Q: The target is Group-specific protein from Bacillales, possibly just one domain of it: MLKRVLLHICIFLLFSPNTMAQTQEIQIFDINQDMVIKHLPISTDIQQEVEYILKGINGVYVKYNPIPNTGLMIRIPLEPTIMVRTQWFDDLVDEVTLIFTDHESPYLMVFDDENKPYFLTFKGDTIKLLTLLNFY

The starting binder is a nanobody, numbered sequentially along its chain: QVQLQESGGGLVQPGGSLRLSCAASGSSIRGYYMGWYRQAPGKQRELVAAISDAGGTAYADSVKGRFTISRDNAKNTVYLQMNSLKPEDTAVYYCTALRVARGEVYWGQGTQVTVSS

Here is the predicted structure of the unmutated complex.
């Protein structure tokens, strides 16, 4: 049990075999398979849609286990960084992770300048973002 | 899991209208992002319209203002209202269903739309 937990933490920390390429790439992580299943280049259109989503932040994701056992995560680097100012989070963000599960609306994760994670809810539809990511 | 059957295609004159239907079976479309693709002869499939499980929509630039996607979850059906049809809209139209959290994409068999004088 402890060896499996440590192995998952090490794999998570070693997701960046090429740091420069990863900071400029969108990664789609399948939680069920515990692996990145797709890489995409960043784009201005995707960054603008993510900024729209960030402006829609409307609360904190309140479940005590915010990383689900099943689902999909989409890690989107932001260049340039985006200032997010809400009552729940007030900092520059250099990436956003969107989290999709079967049982609820998607939510997101961001890090503050101390690399502390915050899980936040948002208003707004992800349909345009998913179209830009070629999910269809 | 989900099976999709399109209907409503046919021959129509330029400027005319058609309404495509996509009936789903085997599973509810609730929780799926639904879409329409088209493929003209010798061309790659292209997205026409998409609709989220919450009702948000996206359209290809070539059809904005002319086509409307909608869904009726109670009838397990997705629609594409196509107005002001042009010869360039001639294609086989495919319904799609995407379950994002599962990475699952399902396709219908397609329905032919022909816009010709």
């Amino acid at each position: 049990m402890l060896k499996r937990v440590l192995l998952h933490i090490c794999i998570f920390l070693l997701f960046s075999p090429n740091t420069m390429a990863q900071t400029q790439e969108i990664q789609i992580f399948d939680i069920n398979q515990d692996m990145v299943i797709k890489h995409l280049p960043i784009s201005t259109d995707i960054q603008q849609e993510v900024e729209y989503i960030l402006k829609g932040i409307n609360g904190v994701y309140v479940k005590y286990n915010p990383i689900p056992n099943t689902g999909l995560m989409i890690r989107i680097p932001l260049e340039p960084t985006i200032m997010v100012r809400t009552q729940w989070f007030d900092d520059l963000v250099d990436e956003v992770t969107l989290i999709f599960t079967d049982h609820e609306s998607p939510y997101l994760m961001v890090f503050d300048d101390e690399n502390k994670p915050y899980f936040l809810t948002f208003k707004g539809d992800t349909i345009k973002l998913l179209t830009l990511l070629n999910f269809y | 899991q989900v099976q999709l059957q399109e209907s409503g295609g046919g021959l129509v004159q330029p400027g005319g209208s058609l309404r495509l239907s996509c009936a789903a079976s085997g599973s509810s479309i609730r929780g799926y992002y639904m879409g329409w693709y088209r493929q003209a002869p010798g061309k790659q499939r292209e997205l026409v319209a998409a609709i989220s499980d919450a009702g948000g929509t996206a359209y290809a630039d070539s059809v904005k203002g002319r086509f409307t996607i909608s869904r009726d979850n109670a009838k397990n059906t997705v629609y594409l209202q196509m107005n002001s049809l042009k010869p360039e809209d001639t294609a086989v139209y495919y319904c799609t269903a995407l379950r994002v959290a599962r990475g699952e994409v399902y396709w219908g068999q397609g329905t032919q739309v022909t816009v010709s004088s």

A: Every structure and binding outcome here is computed rather than measured.

Q: The first step is Y33F/A101P. The binder's Tyr33 hydrogen-bonds to target Thr126 and lies against Ile127, Leu130 and Tyr136, while its Ala101 touches target Phe100, Thr101 and Asp102. Before I order it, does it hurt binding?

A: Yes, predicted binding suffers, so the starting design remains the reference, our best so far. Phe33 loses the Thr126 bond but makes a backbone bond to Tyr136, and Pro101 also reaches target Gly71 and Leu72. Binder Arg99 and Arg102 both lose their salt bridges to Asp102. Proline may distort CDR3, though either mutation could be responsible.

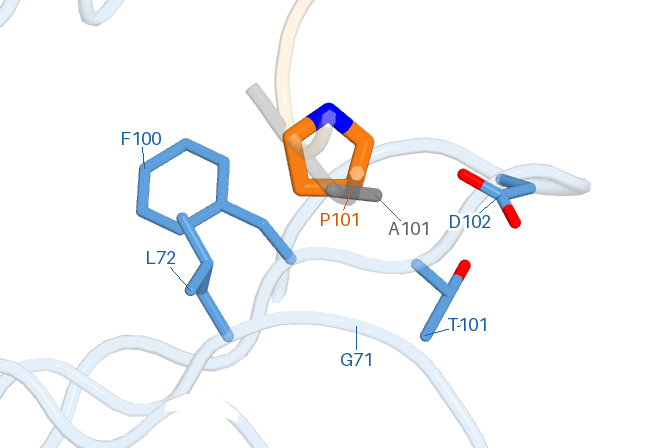
A101P beside target Gly71, Leu72 and Phe100 to Asp102, with the old side chain gray, the new one orange and target residues blue. Throughout, dashed lines are the polar contacts of just the one model drawn; the text goes by what most predictions agree on, which may be fewer bonds.

Q: Gly56, in the binder's CDR2, hydrogen-bonds through its backbone to target Asp125. Does G56D impair binding?

A: Yes, severely in the prediction, and it is dropped. The binder finds no reliable placement. A side chain may crowd this close approach, and a negative one could also repel Asp125.

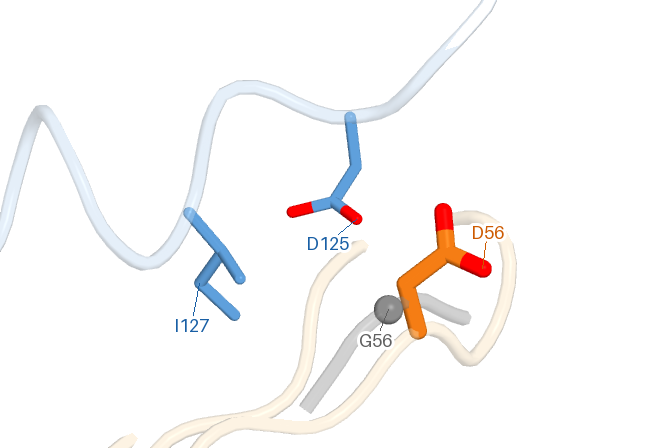
G56D with target Asp125 and Ile127.

Q: Binder Thr57 grazes target Ile127 and Lys128, and Leu98 rests on target Phe135 and Tyr136. Would one expect T57S/L98N to bind less well than the reference?

A: No, comparable binding is expected, and the reference stands. Ser57 stays peripheral, and Asn98 keeps only Tyr136. Binder Ala58 gains contact with target Lys128 and Thr131, perhaps offsetting that loss.

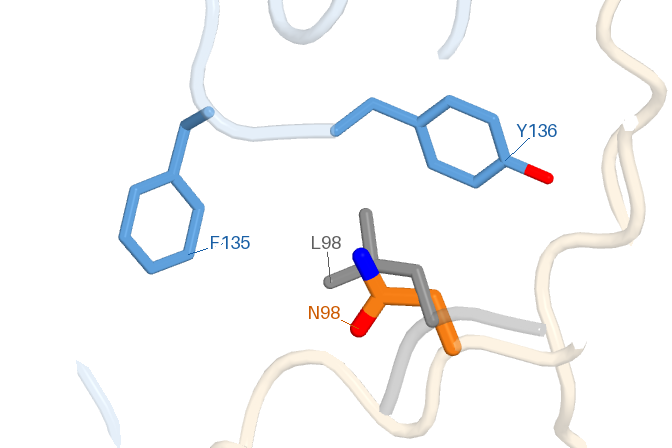
L98N with target Phe135 and Tyr136.

Q: In the binder's CDR1, Gly31 has no stable target contact and Met34 only brushes target Tyr136. How would G31I/M34F change the interaction?

A: It is predicted to strengthen it, and this becomes the reference. Ile31 meets target Asp102, while Phe34 remains marginal. Binder Ala101 loses target Phe100, and binder Arg102 loses its salt bridge. Isoleucine may add useful contact surface and phenylalanine may brace the loop, but their shares are unknown.

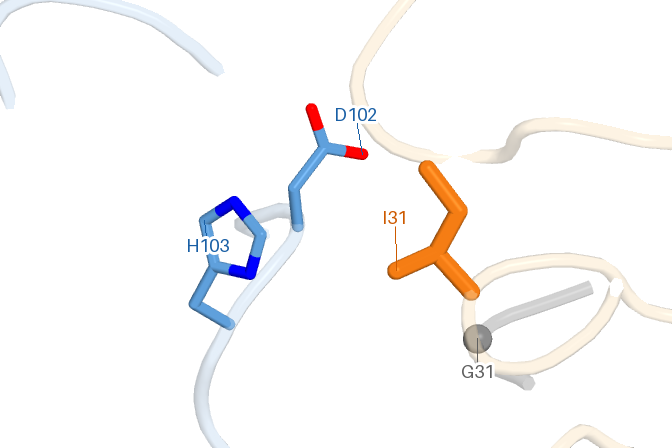
G31I with target Asp102 and His103.

Q: Binder Ala58 now sits against target Ile127. Would ordering A58V cost me binding?

A: No, it helps in the prediction and is carried forward. Val58 touches both Ile127 and Lys128, although binder Leu47 loses target Thr131. The larger nonpolar side chain probably fits better against this helix, where lysine's hydrocarbon stem also offers a surface.

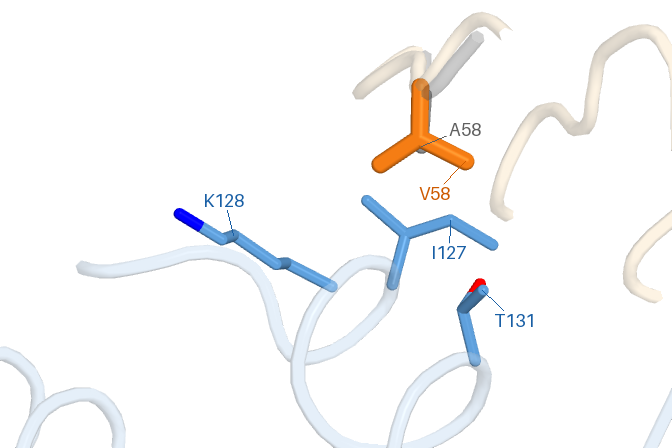
A58V with target Ile127, Lys128 and Thr131.

Q: Binder Phe34 skims target Tyr136, and Ala101 contacts target Thr101 and Asp102. Does F34M/A101G impair binding?

A: Yes, predicted binding falls sharply, so both are discarded. Met34 has no lasting contact and Gly101 hardly reaches the target, although binder Arg102 regains its salt bridge. Glycine may loosen CDR3, but undoing the earlier mutation at position 34 could matter too.

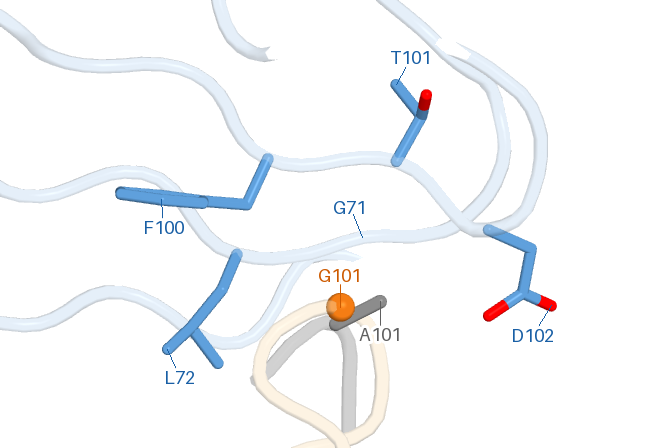
A101G with target Gly71, Leu72 and Phe100 to Asp102.

Q: Binder Arg99 forms a salt bridge with target Asp102, and binder Arg102 just reaches target Asn32. Should one anticipate weaker binding from R99N/R102Q?

A: Yes, much weaker binding is anticipated, and the reference stays. Asn99 hydrogen-bonds to Asp102, which Gln102 only grazes. A neutral amide is probably a poor substitute for positive charge beside this acid, though both arginines go at once.

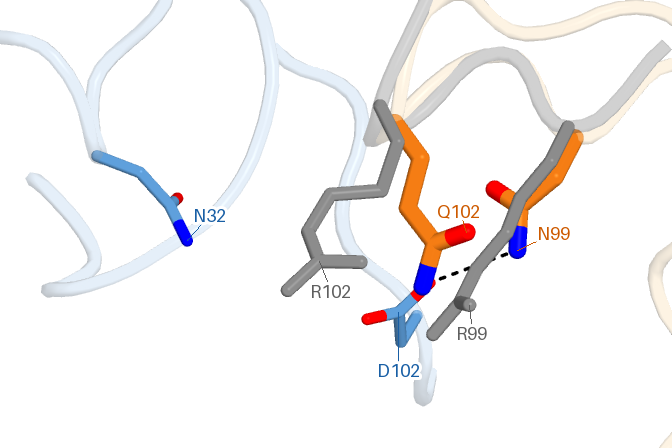
R99N/R102Q with target Asn32 and Asp102.

Q: How would A101I alone change things, given binder Ala101's contacts with target Thr101 and Asp102?

A: It would greatly weaken predicted binding, so alanine stays. Ile101 adds contacts with target Gly71 and Phe100, so lost contact is not the explanation. Alongside the proline and glycine variants, this suggests that the loop needs alanine's particular size and backbone preferences.

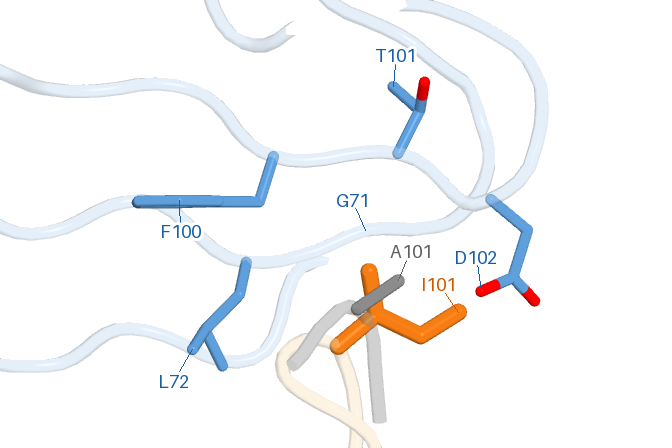
A101I with target Gly71, Leu72 and Phe100 to Asp102.

Q: Binder Ala54 lightly touches target Asp125. Before A54D goes on the order sheet, does it hurt binding?

A: Yes, predicted binding suffers badly, and it is set aside. Asp54 makes no steady contact, and binder Ser52 and Gly56 both lose their hydrogen bonds to Asp125. Repulsion between the acids likely displaces CDR2. A new bond from binder Arg102 to target Asn32 does not compensate.

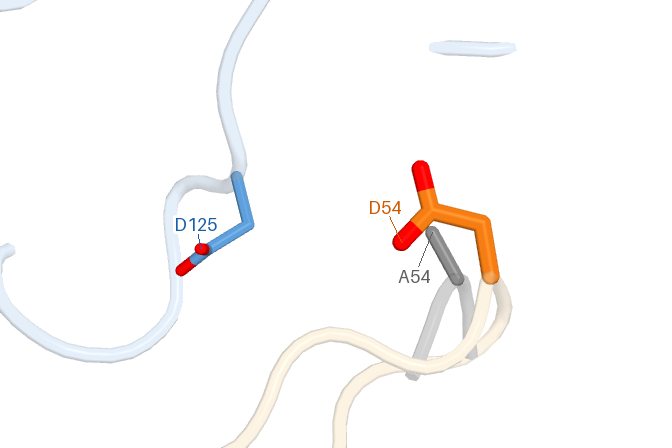
A54D with target Asp125.

Q: Does Y33F/A54V impair binding? Binder Tyr33 still bonds to target Thr126 and touches Ile127, Leu130 and Tyr136, and Ala54 borders Asp125.

A: No, predicted binding is about unchanged, and the reference is retained. Phe33 keeps those three contacts without the hydrogen bond, and Val54 is as peripheral as alanine. The hydroxyl thus seems dispensable, which casts more suspicion on proline in the first step.

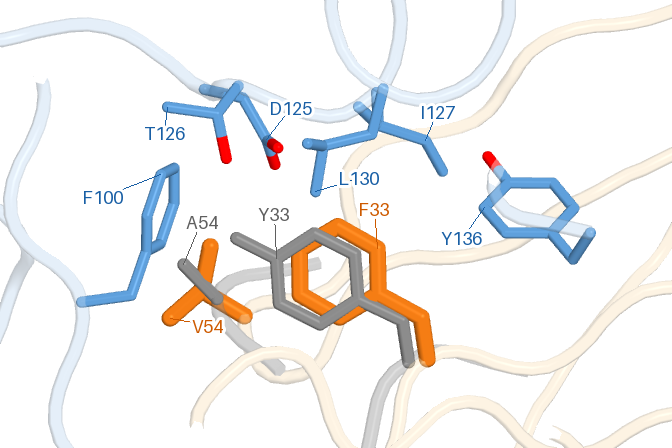
Y33F/A54V with target Phe100, Asp125 to Ile127, Leu130 and Tyr136.

Q: Y33D/G56P replaces that same binder tyrosine and the glycine whose backbone bonds to target Asp125. Would one expect it to bind less well?

A: Yes, far less well in the prediction, so neither is kept. No dependable complex emerges. Aspartate would put charge against a nonpolar patch, and proline has no backbone NH to donate. Either might be enough.

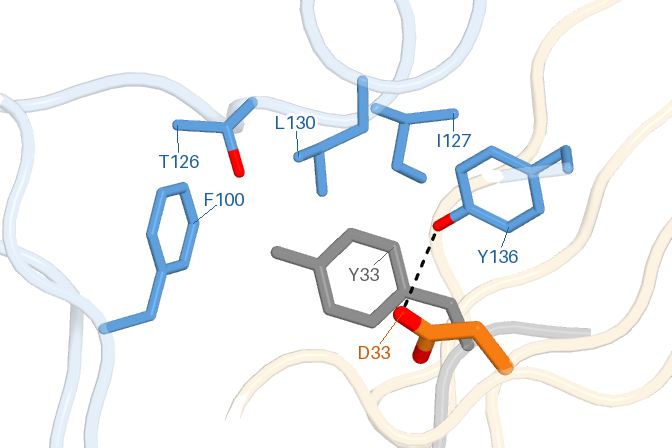
Y33D with target Phe100, Thr126, Ile127, Leu130 and Tyr136.

Q: Binder Ile51 makes only glancing contact with target Ile127 and Tyr136, while Gly56 holds Asp125. What would I51V/G56F do to the interaction?

A: It would weaken it greatly, as modelled, and the reference is unchanged. Val51 stays marginal. Phe56 lies against target Gly124 and Asp125, but the hydrogen bonds from binder positions 52 and 56 disappear. All three Gly56 replacements fare poorly, two of them alongside other mutations, suggesting little room for a side chain.

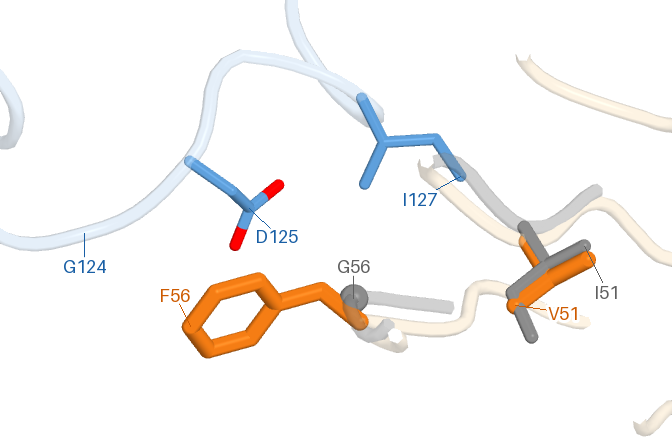
I51V/G56F with target Gly124, Asp125 and Ile127.

Q: Binder Ile31 leans on target Asp102. If I order I31F, do I lose binding?

A: Yes, predicted binding declines, so isoleucine stays. Phe31 contacts target His103 instead, and binder Arg102 recovers its salt bridge to Asp102. The ring may fit less well than the compact branched chain, though the contacts alone don't explain the decline.

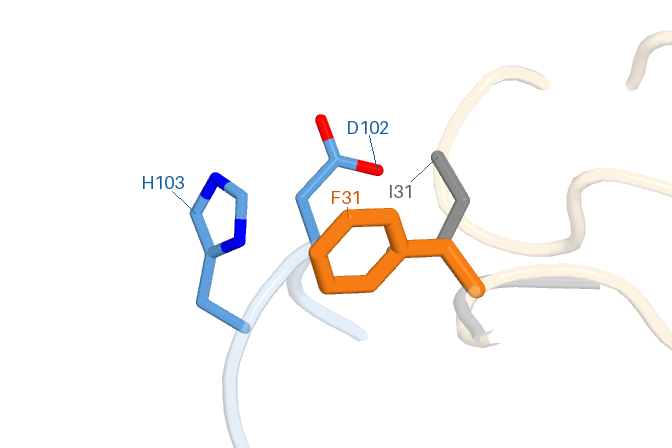
I31F with target Asp102 and His103.

Q: In the binder's CDR3, Gly103 brushes target Leu72 and Val105 brushes target Phe135. Does G103N/V105F impair binding?

A: No, it improves predicted binding and becomes the reference. Asn103 rests on target Ile37, while Phe105 only skims Phe135 and Tyr136. Binder Ala101 gains a backbone hydrogen bond to target Asn32, and Tyr33 loses Tyr136. CDR3 may settle more favorably, but neither mutation can be credited alone.

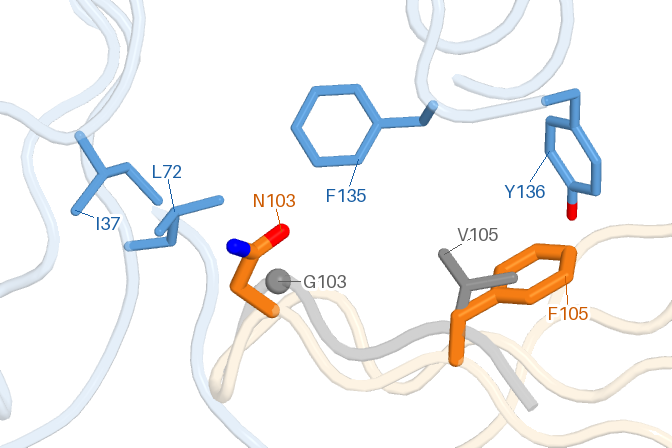
G103N/V105F with target Ile37, Leu72, Phe135 and Tyr136.

Q: Binder Tyr33 bonds to target Thr126 and touches Ile127 and Leu130, and Ser52 bonds to target Asp125 and touches Ile127. Is weaker binding expected from Y33L/S52K?

A: Yes, much weaker binding is expected, and both are rejected. The binding geometry becomes uncertain. Lysine could complement Asp125 in charge yet be too long for serine's place, and leucine may not replace a flat ring.

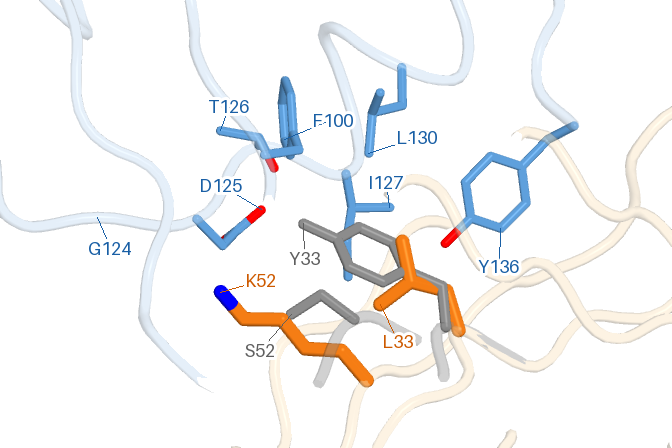
Y33L/S52K with target Phe100, Gly124 to Ile127, Leu130 and Tyr136.

Q: Which design is best overall?

A: The one carrying G31I/M34F/A58V/G103N/V105F, which has a confidently modelled interface and is predicted to bind far better than the start: QVQLQESGGGLVQPGGSLRLSCAASGSSIRIYYFGWYRQAPGKQRELVAAISDAGGTVYADSVKGRFTISRDNAKNTVYLQMNSLKPEDTAVYYCTALRVARNEFYWGQGTQVTVSS

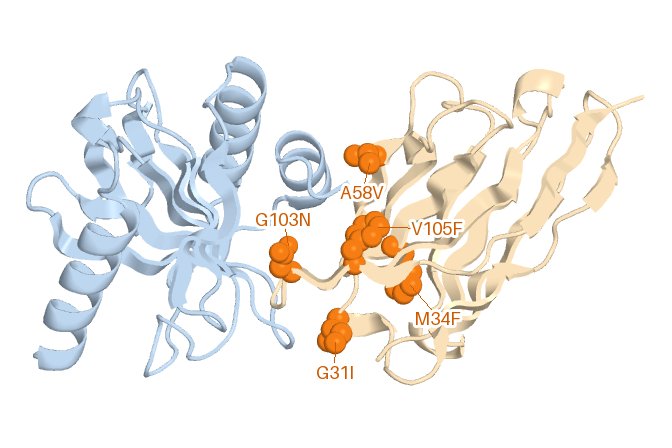
The final complex, with the target pale blue, the binder pale orange and side chains that differ from the start as orange spheres.

Q: What does this target want from a binder?

A: The predictions favor nonpolar cover for target Ile127, Lys128 and Leu130, from an aromatic ring at binder position 33, Ala50 and Val58. Binder Tyr37, Leu47, Ala50 and Leu98 surround target Tyr136. Target Asp125 is best served by hydrogen bonds from a small Ser52 and the backbone of Gly56, and target Asp102 by a positive Arg99, with Ile31 and Ala101 alongside. Binder Phe34, Asn103 and Phe105 are favored in the pairs that introduced them.

The predictions argue against acids near Asp125, replacing Gly56 or Ala101, phenylalanine at 31, and removing both CDR3 arginines. Extra contacts or another salt bridge do not reliably improve predicted binding.